# Refining a nanobody against a DUF5405 domain-containing protein

The starting design is a nanobody modelled with all three of its binding loops, the CDRs, against a DUF5405 domain-containing protein.

Target sequence: MLNMKVLDYRITSDSSQVIVNKARRNQDGEISTLIDKEGNKKESQSLVGYYGNLSKALVAIQRDYVLSEGVMVETIKDYKETLETITTTLENELDLKEDFK

Starting nanobody: QGQLVESGGGLVQPGGSLRLSCADAGDNFSIFPMAWYRQAPGKERELVARILTPSSIEYADFVKGRFTISRDNAKSTLYLQMNSLKPEDTAMYYCARESLVGYTVSYWGQGTRVTVSA

A model of the two together, with the target as the first chain:
């Protein structure tokens, strides 16, 4: 069962798929929250998608992040290099984190 | 392995302002979350503010709108504008570069001291 945080993305799984959600942020830039039926404070999230495996989920995250407002991409070369850098970084971080295996 | 160099700390009177800077000599500054932490004597290091993008910012509750975090990706520099400073803000302030996975700290700067006293 997956339960991972990558940037603002939340990676979970059900019996058949990997699920990616993204935490919503308010106008102040803080993560939006809501109160569930049990009174617990939870993140407000939007669905990014369903994926057949973790690798496809991570690719979707990488592509979504590269297009985010905070990543400066002015050329096709910048896009490819940034995407490669994010991919390599995630692979290294995931290889080093014990709980991910 | 990256290196973070903080500057801008000093002695200031209550109600005063300071602007902290943190230069990141590491590659690919723009894709990483960046944060300021602080540690007062005898206390644990605590998050002050975190920024990924201008639309993705977190502040500790004690900030209460007094501090503003920002970054300049072209200069690989992180900033903290500190206004309305109080004696309880006295601490070592550390720049941190955080991981993409989990926003854990990948490496720290050496810190810059902020002292708020009359």
């Amino acid at each position: 069962m997956l339960n991972m945080k990558v940037l603002d993305y939340r990676i979970t799984s059900d019996s058949s798929q990997v699920i990616v959600n993204k935490a919503r942020r308010n106008q102040d830039g803080e993560i939006s929250t809501l109160i569930d039926k049990e009174g617990n404070k939870k993140e407000s999230q939007s669905l990014v998608g369903y994926y057949g495996n973790l690798s496809k989920a991570l690719v979707a995250i990488q592509r979504d992040y590269v297009l985010s407002e905070g990543v400066m991409v002015e050329t096709i070369k910048d896009y490819k290099e940034t995407l490669e850098t994010i991919t390599t970084t995630l692979e290294n971080e995931l290889d080093l984190k014990e709980d991910f295996k | 392995q990256g290196q973070l160099v903080e500057s801008g700390g000093g002695l200031v009177q209550p109600g005063g302002s300071l602007r902290l800077s943190c230069a990141d000599a590491g590659d690919n500054f723009s894709i990483f979350p960046m944060a300021w932490y602080r540690q007062a004597p005898g206390k644990e290091r605590e998050l002050v503010a975190r920024i990924l993008t201008p639309s993705s910012i977190e502040y500790a509750d004690f900030v209460k709108g007094r501090f503003t975090i920002s970054r300049d990706n072209a200069k690989s520099t992180l900033y903290l504008q500190m206004n309305s400073l109080k004696p309880e803000d006295t601490a070592m302030y550390y720049c941190a570069r955080e991981s993409l996975v989990g926003y854990t700290v990948s490496y720290w700067g050496q810190g810059t001291r902020v002292t708020v006293s009359a």

Every structure here, and every gain or loss in binding, is a computational estimate rather than a measurement. Numbering is sequential along each chain and follows no antibody scheme.

In CDR1, Asn28, Ile31 and Phe32 rest on a target helix at Thr85, Ile86 and Thr89. CDR2 makes mostly polar contacts, reaching target Asp8, Arg25, Gly29 and Glu69. In CDR3, Leu100 and Gly102 pair their backbones with target Leu7 and Lys5, while Leu100 and Val101 lie against the helix around target Glu93. All three loops converge on target Leu7.

Each step makes several replacements in the running best, which at first is the starting design.

## The CDR2 edge and the helical face

Step 1 changes Phe32 to Gln, Ser55 to His and Glu58 to Val. Phe32 rests on target Thr89, Ser55 hydrogen-bonds to target Glu69, and Glu58 forms a salt bridge with target Arg25. The predicted consequence is that binding worsens sharply. The variant cannot be placed reliably on the target, so its contacts are unknown. Giving up an aromatic contact and a charge pair together may be too costly.

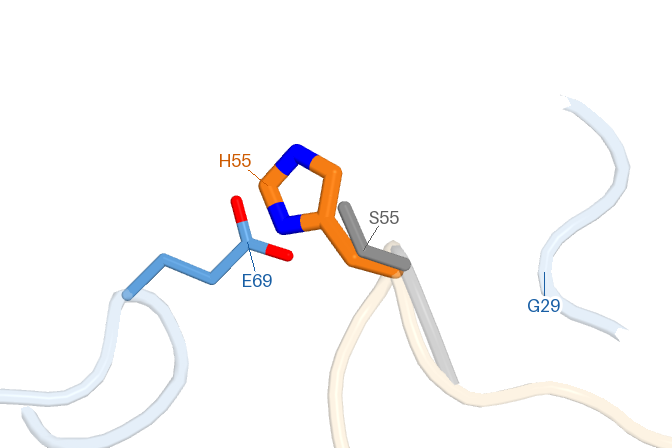
Ser55 to His is overlaid on the earlier pose near target Gly29 and Glu69, with the old side chain gray, the new one orange and target residues blue. Dashes in these pictures mark polar contacts in a single prediction; only those that persist from model to model count as bonds in the text.

Step 2 changes Ile31 to Val, Glu58 to Asp and Tyr103 to Trp. The binder's Ile31 lies against target Ile86, Glu58 pairs with target Arg25, and Tyr103 touches target Leu7 and hydrogen-bonds to Asp8. Swapping these in is expected to leave a far weaker binder, and no dependable pose emerges. Each replacement keeps its chemical class, which suggests that size and shape matter at one or more of these sites.

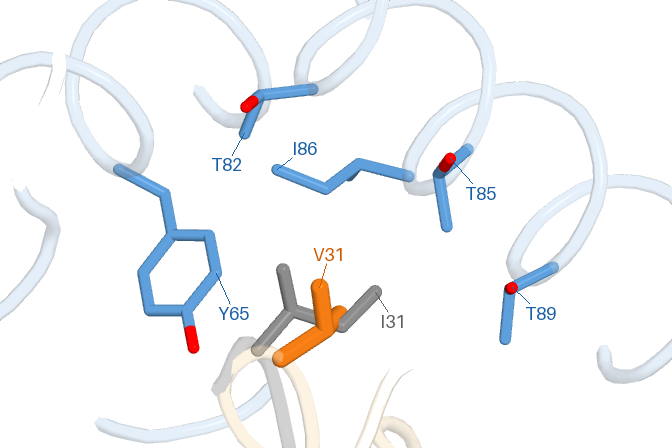
Ile31 to Val is shown among target Tyr65, Thr82, Thr85, Ile86 and Thr89.

Step 3 changes Ser30 to Lys, Ile31 to Leu and Val101 to Asn. Ser30 grazes target Tyr65 and Gly70, Ile31 meets target Ile86, and Val101 sits against target Glu93 and Leu94. I'd call this set a heavy loser for predicted binding. Its placement is uncertain, but polar asparagine is plausibly a poor partner for target Leu94, and leucine branches differently from isoleucine.

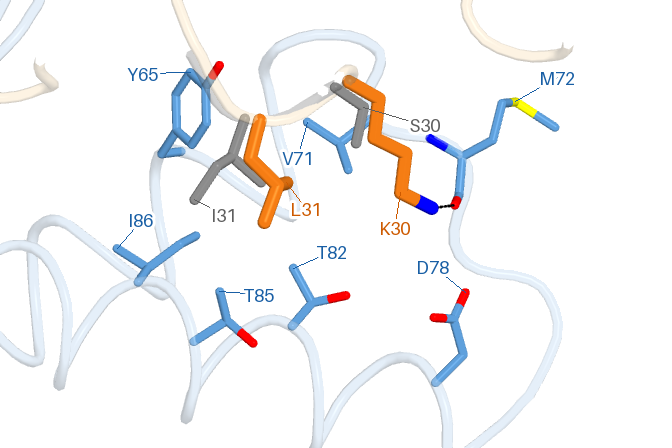
Ile31 to Leu and Ser30 to Lys appear near target Tyr65, Val71, Asp78 and Ile86.

## CDR3 beside target Leu7 and Glu93

Step 4 changes Glu58 to Ala, Ser99 to Lys and Val101 to His. Glu58 pairs with target Arg25, Ser99 just reaches target Glu93, and Val101 contacts target Glu93 and Leu94. In the model, binding worsens greatly, with no trustworthy pose. Lysine might seem a good match for the target glutamate, but any benefit is perhaps outweighed by the lost salt bridge or by a polar ring replacing compact valine.

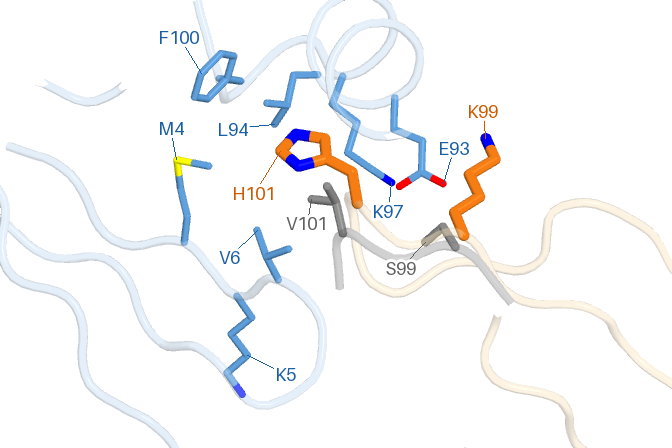
Val101 to His and Ser99 to Lys are overlaid on the earlier pose near target Val6, Glu93 and Leu94.

Step 5 changes Pro33 to Val, Thr53 to Ile and Leu100 to Phe. Pro33 touches target Leu7, Thr53 hydrogen-bonds to target Glu69, and Leu100 nestles among target Leu7, Thr89, Leu90 and Glu93. These swaps leave a much weaker predicted binder whose position is unresolved. The ring may overfill the space around Leu100, and isoleucine lacks threonine's hydroxyl. The starting design remains the running best.

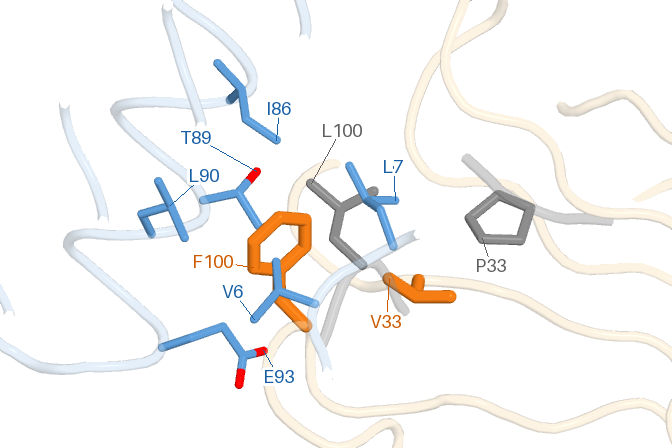
Leu100 to Phe and Pro33 to Val are shown with target Leu7, Thr89, Leu90 and Glu93.

## The rim near target Glu30

Step 6 changes Tyr59 to Asp and Thr104 to Lys. Tyr59 only brushes target Glu30, and Thr104 has no lasting target contact. I'd call the pair a winner for predicted binding, and it becomes the running best.

Asp59 hydrogen-bonds through its backbone to target Glu30, although this brings like charges together, and Lys104 makes no steady contact. Elsewhere, Pro54 and Val101 gain contacts with target Gly70 and Val6, and Tyr103 shifts its hydrogen bond from target Asp8 to the Leu7 backbone. Leu52 loses target Tyr65, and Ser56 loses its hydrogen bond to target Arg25. These mixed changes do not clearly explain the gain.

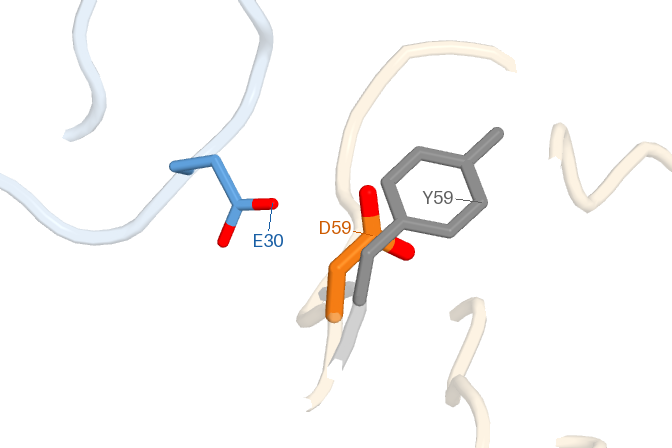
Tyr59 to Asp is shown beside target Glu30.

Step 7 changes Thr53 to Tyr, Asp59 to Arg and Gly102 to Asp. Thr53 now only skims target Ser68, Glu69 and Gly70, Asp59 bonds to target Glu30, and Gly102 pairs with the backbone of target Lys5. Computed binding worsens, so the running best stands.

The new contacts look attractive: Tyr53 leans on target Tyr65 and Gly70, while Arg59 and Asp102 form salt bridges with target Glu30 and Lys97. However, Pro54 and framework Asn73 both lose hold of target Gly70. The bulky tyrosine may displace them, and exposed salt bridges often repay little.

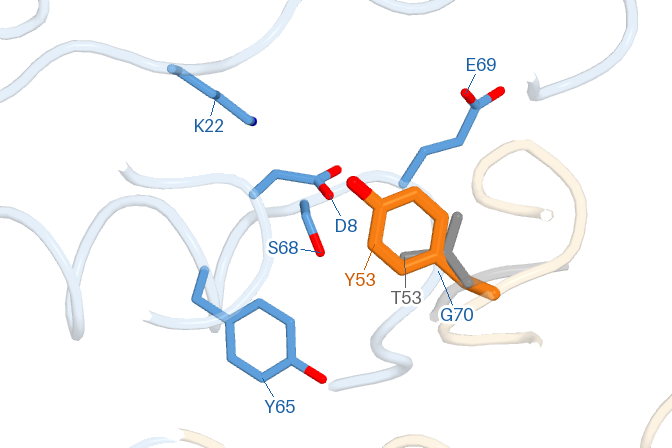
Thr53 to Tyr appears near target Tyr65, Ser68, Glu69 and Gly70.

## The nonpolar contacts of CDR1 and CDR3

Step 8 changes Glu58 to Asp, Leu100 to Val and Val101 to Ile. Glu58 now touches the target's Ile31, Leu100 sits between target Leu7 and the helix, and Val101 meets target Val6, Glu93 and Leu94. Swapping these in is predicted to weaken binding greatly, leaving no reliable pose. A shorter residue at 100 and a longer one at 101 may spoil the fit despite staying hydrophobic.

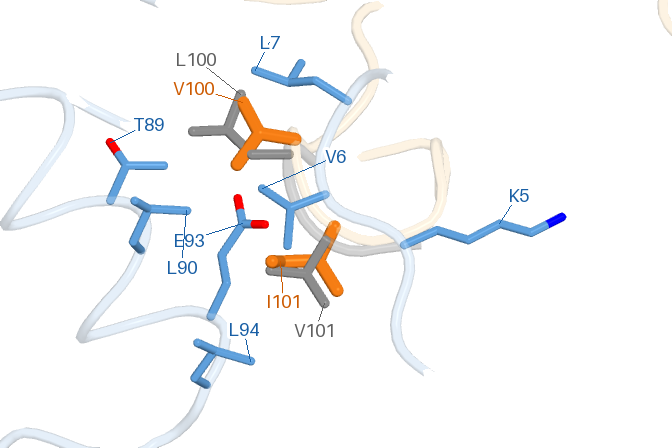
Leu100 to Val and Val101 to Ile are shown with target Val6, Leu7, Leu90, Glu93 and Leu94.

Step 9 changes Ile31 to Leu, Ser55 to Thr and Ser99 to Asp. The binder's Ile31 contacts target Ile86 and bonds through its backbone to target Tyr65. Ser55 bonds to target Glu69, and Ser99 grazes target Glu93. I'd call this a loser by a wide computed margin. There is no settled pose to inspect, but Asp99 could repel target Glu93, and leucine may again fit poorly.

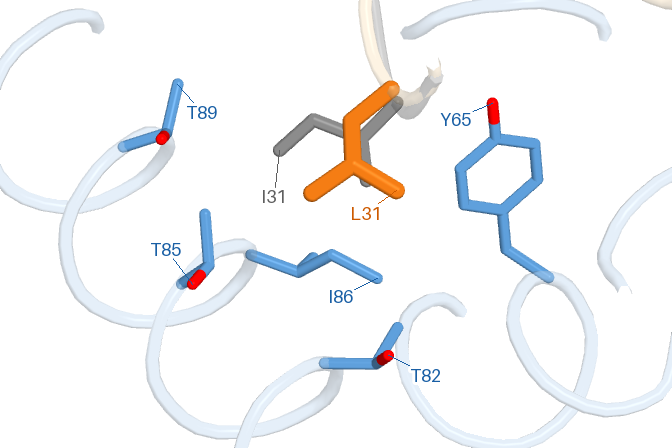
Ile31 to Leu is shown near target Tyr65, Thr85 and Ile86.

Step 10 changes Phe32 to Tyr, Glu58 to Tyr and Ser99 to Gly. The old residues touch target Thr89, Ile31 and, lightly, Glu93, respectively. Predicted binding falls steeply.

Tyr32 adds a hydrogen bond to target Thr89, Gly99 stays marginal, and Tyr58 finds no steady partner. The binder's Ile31 loses target Ile86, Pro54 loses target Gly70, and Ile57 loses its backbone bond to target Arg25. The added bond apparently cannot offset this wider loosening.

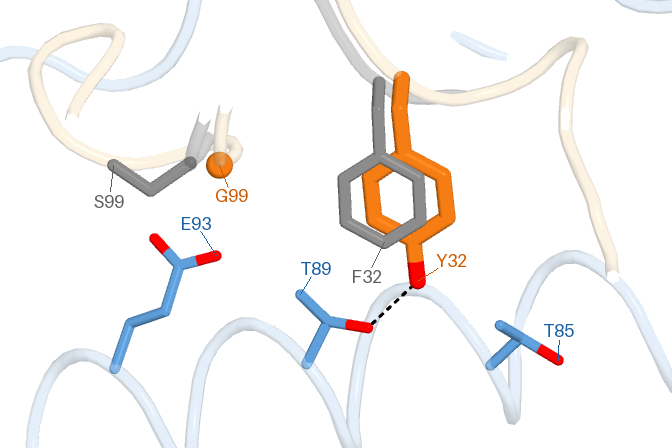
Phe32 to Tyr and Ser99 to Gly appear beside target Thr85, Thr89 and Glu93.

Step 11 changes Ile31 to Trp, Ser55 to Lys and Tyr103 to Trp. The binder's Ile31 rests on target Ile86, Ser55 bonds to target Glu69, and Tyr103 lies against target Lys5 and Leu7. The swaps leave a far weaker binder in the model, with no convincing placement. Every new side chain is larger, so crowding is a reasonable guess.

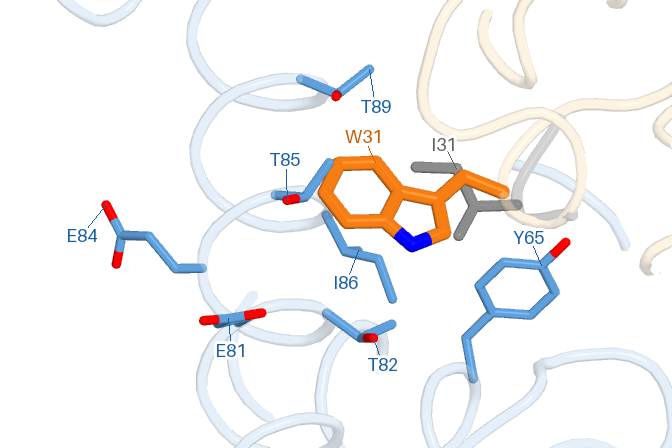
Ile31 to Trp is overlaid on the earlier pose near target Tyr65, Thr82, Thr85 and Ile86.

Step 12 changes Ser99 to Met and Gly102 to Ala. Ser99 lies at the edge of target Glu93, and Gly102 pairs with the backbone of target Lys5. I'd call the pair a severe loser for expected binding, and its pose is undetermined. Added bulk may disturb the CDR3 turn, though the effects of the two replacements cannot be separated.

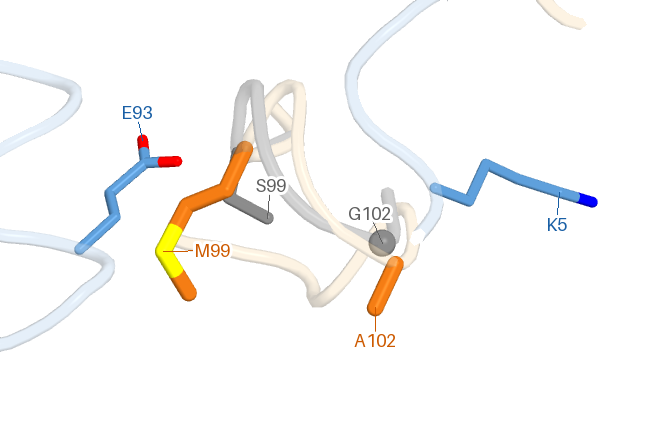
Ser99 to Met and Gly102 to Ala are overlaid on the earlier pose beside target Lys5 and Glu93.

Step 13 changes Ile31 to Phe and Leu100 to Thr. The binder's Ile31 covers target Ile86, while Leu100 spans target Leu7 and the helix around Leu90. Modelled binding worsens drastically, and no clear arrangement emerges. Threonine probably underfills a largely nonpolar site, while phenylalanine may not match isoleucine's shape. The design from step 6 is still the running best.

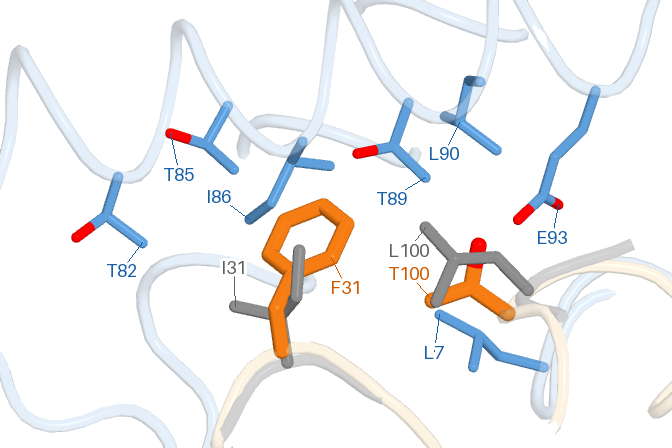
Leu100 to Thr and Ile31 to Phe are overlaid on the earlier pose near target Leu7, Ile86 and Leu90.

## Around the target's loops and strand

Step 14 changes Ser30 to Arg, Ile57 to Val and Gly102 to Glu. Ser30 only brushes target Tyr65 and the loop from Gly70 to Met72. Ile57 bonds through its backbone to target Arg25 and Gly29, as Gly102 does to target Lys5. Swapping these in leaves a stronger predicted binder, the new running best.

Arg30 forms a salt bridge with target Asp78 and hydrogen-bonds to target Thr82 and the Val71 backbone. Val57 and Glu102 keep the backbone bonds, with Val57 now touching target Glu30 and Glu102 lying along target Met4 and Lys5. Thr53 gains target Gly70, while Val101 loses target Val6. The long side chains plausibly help by reaching fresh surface, and position 102 evidently need not be glycine.

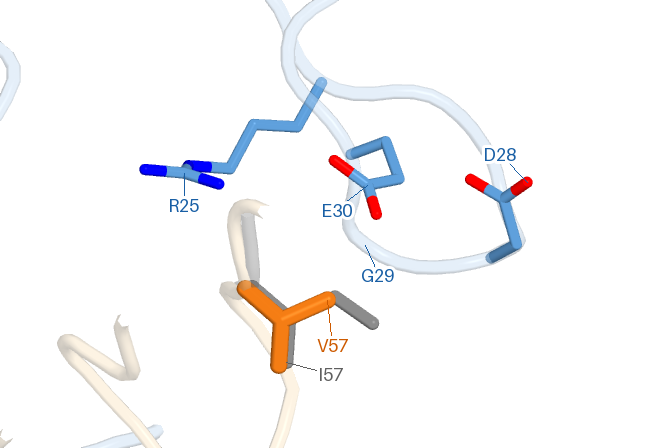
Ile57 to Val is shown with target Arg25, Asp28, Gly29 and Glu30.

Step 15 changes Phe32 to Ala, Leu52 to His and Glu102 to Ala. Phe32 covers target Thr89, Leu52 touches target Leu7 and Asp8, and Glu102 lies along target Met4 and Lys5. I'd call this a large predicted loss, and it is not carried forward.

His52 hydrogen-bonds to target Tyr65, and some contacts form elsewhere. But Ala32 has no steady partner, Ala102 keeps only its backbone pairing, Arg30 loses its bonds to target Val71 and Asp78, and the binder's Ile31 loses its bond to target Tyr65. The likely cost is lost packing together with a disturbed CDR1.

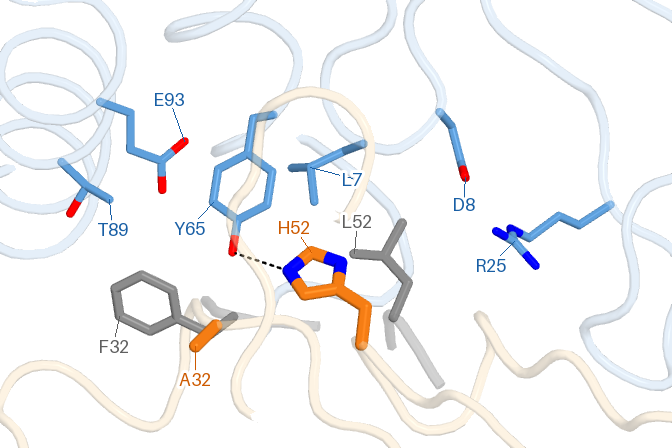
Leu52 to His and Phe32 to Ala appear with target Leu7, Asp8, Tyr65 and Thr89.

Step 16 changes Glu58 to Asp, Asp59 to Tyr and Tyr103 to Phe. Glu58 pairs with target Arg25 and touches target Ile31, but sits near negatively charged target Asp8. Asp59 is similarly close to target Glu30, and Tyr103 rests on target Leu7 and bonds to its backbone. Predicted binding improves, and this becomes the running best.

Asp58 keeps the salt bridge, Tyr59 lies against target Glu30 as Val57 lets go of it, and Phe103 still covers target Leu7. Relief of like-charge repulsion is a plausible reason. Yet Asp58 also appears in the losing steps 2 and 8, and Tyr59 undoes part of step 6, so a set's outcome is no verdict on each member.

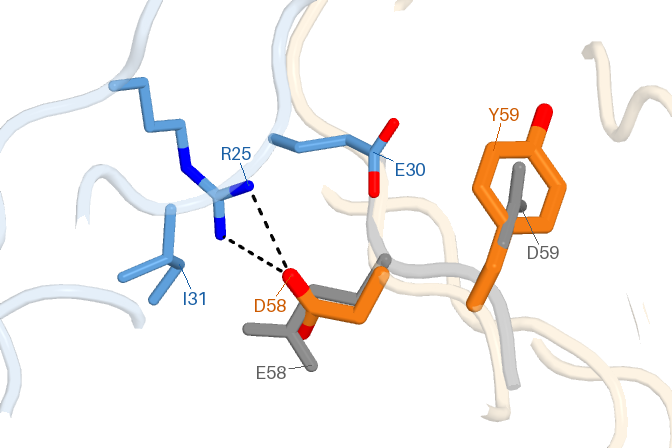
Glu58 to Asp and Asp59 to Tyr are shown beside target Arg25, Glu30 and Ile31.

Step 17 changes Pro33 to Ser, Ser56 to Tyr and Ser99 to Pro. The old residues sit against target Leu7, Arg25 and Glu93, respectively. These swaps are expected to leave a far weaker binder, with no credible pose, so the running best stands. Removing one proline and adding another may reshape both CDR1 and CDR3, and tyrosine could crowd target Arg25.

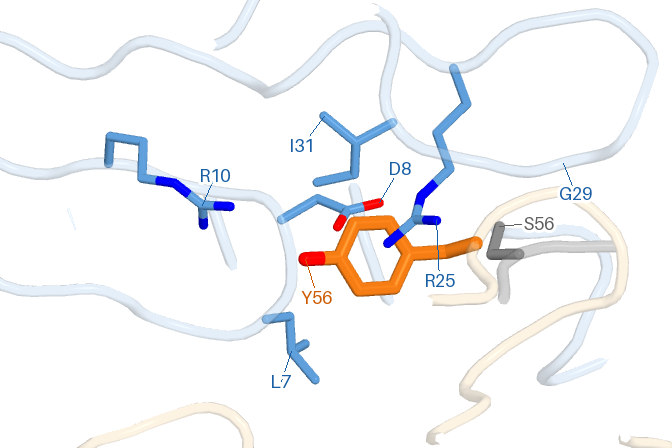
Ser56 to Tyr is overlaid on the earlier pose near target Asp8, Arg10 and Arg25.

## The whole interface

The overall best is the design from step 16, predicted to bind far better than the start. It carries Ser30 to Arg, Ile57 to Val, Glu58 to Asp, Gly102 to Glu, Tyr103 to Phe and Thr104 to Lys.

Final nanobody: QGQLVESGGGLVQPGGSLRLSCADAGDNFRIFPMAWYRQAPGKERELVARILTPSSVDYADFVKGRFTISRDNAKSTLYLQMNSLKPEDTAMYYCARESLVEFKVSYWGQGTRVTVSA

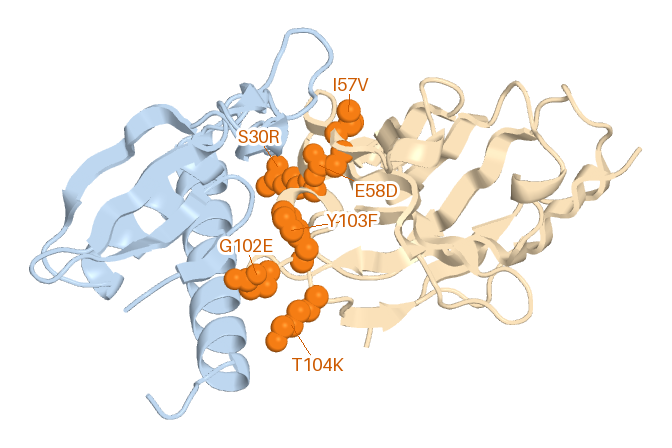
The final complex shows the target in pale blue and the binder in pale orange, with side chains that differ from the start as orange spheres.

Since no replacement is tested alone, the preferences at each position are inferences. The predictions favor a closely fitted nonpolar center: the binder's Ile31 and Phe32 on the target helix, Leu100 and Val101 by target Leu90 and Leu94, and Pro33, Leu52 and Phe or Tyr at 103 around target Leu7. They also favor preserving the backbone pairing with target Lys5, Leu7 and Gly29.

At the rim, they favor a long positive side chain at 30 facing target Asp78, small hydroxyl residues at 53 and 55 for target Glu69, a short acid at 58 for target Arg25, and glutamate at 102 along the target strand. They disfavor sets that replace Ser99, put tryptophan at 103, or alter the size, branching or polarity of binder positions 31 to 33, 100 and 101. Above all, they favor adding contacts at the edge while leaving the central fit intact.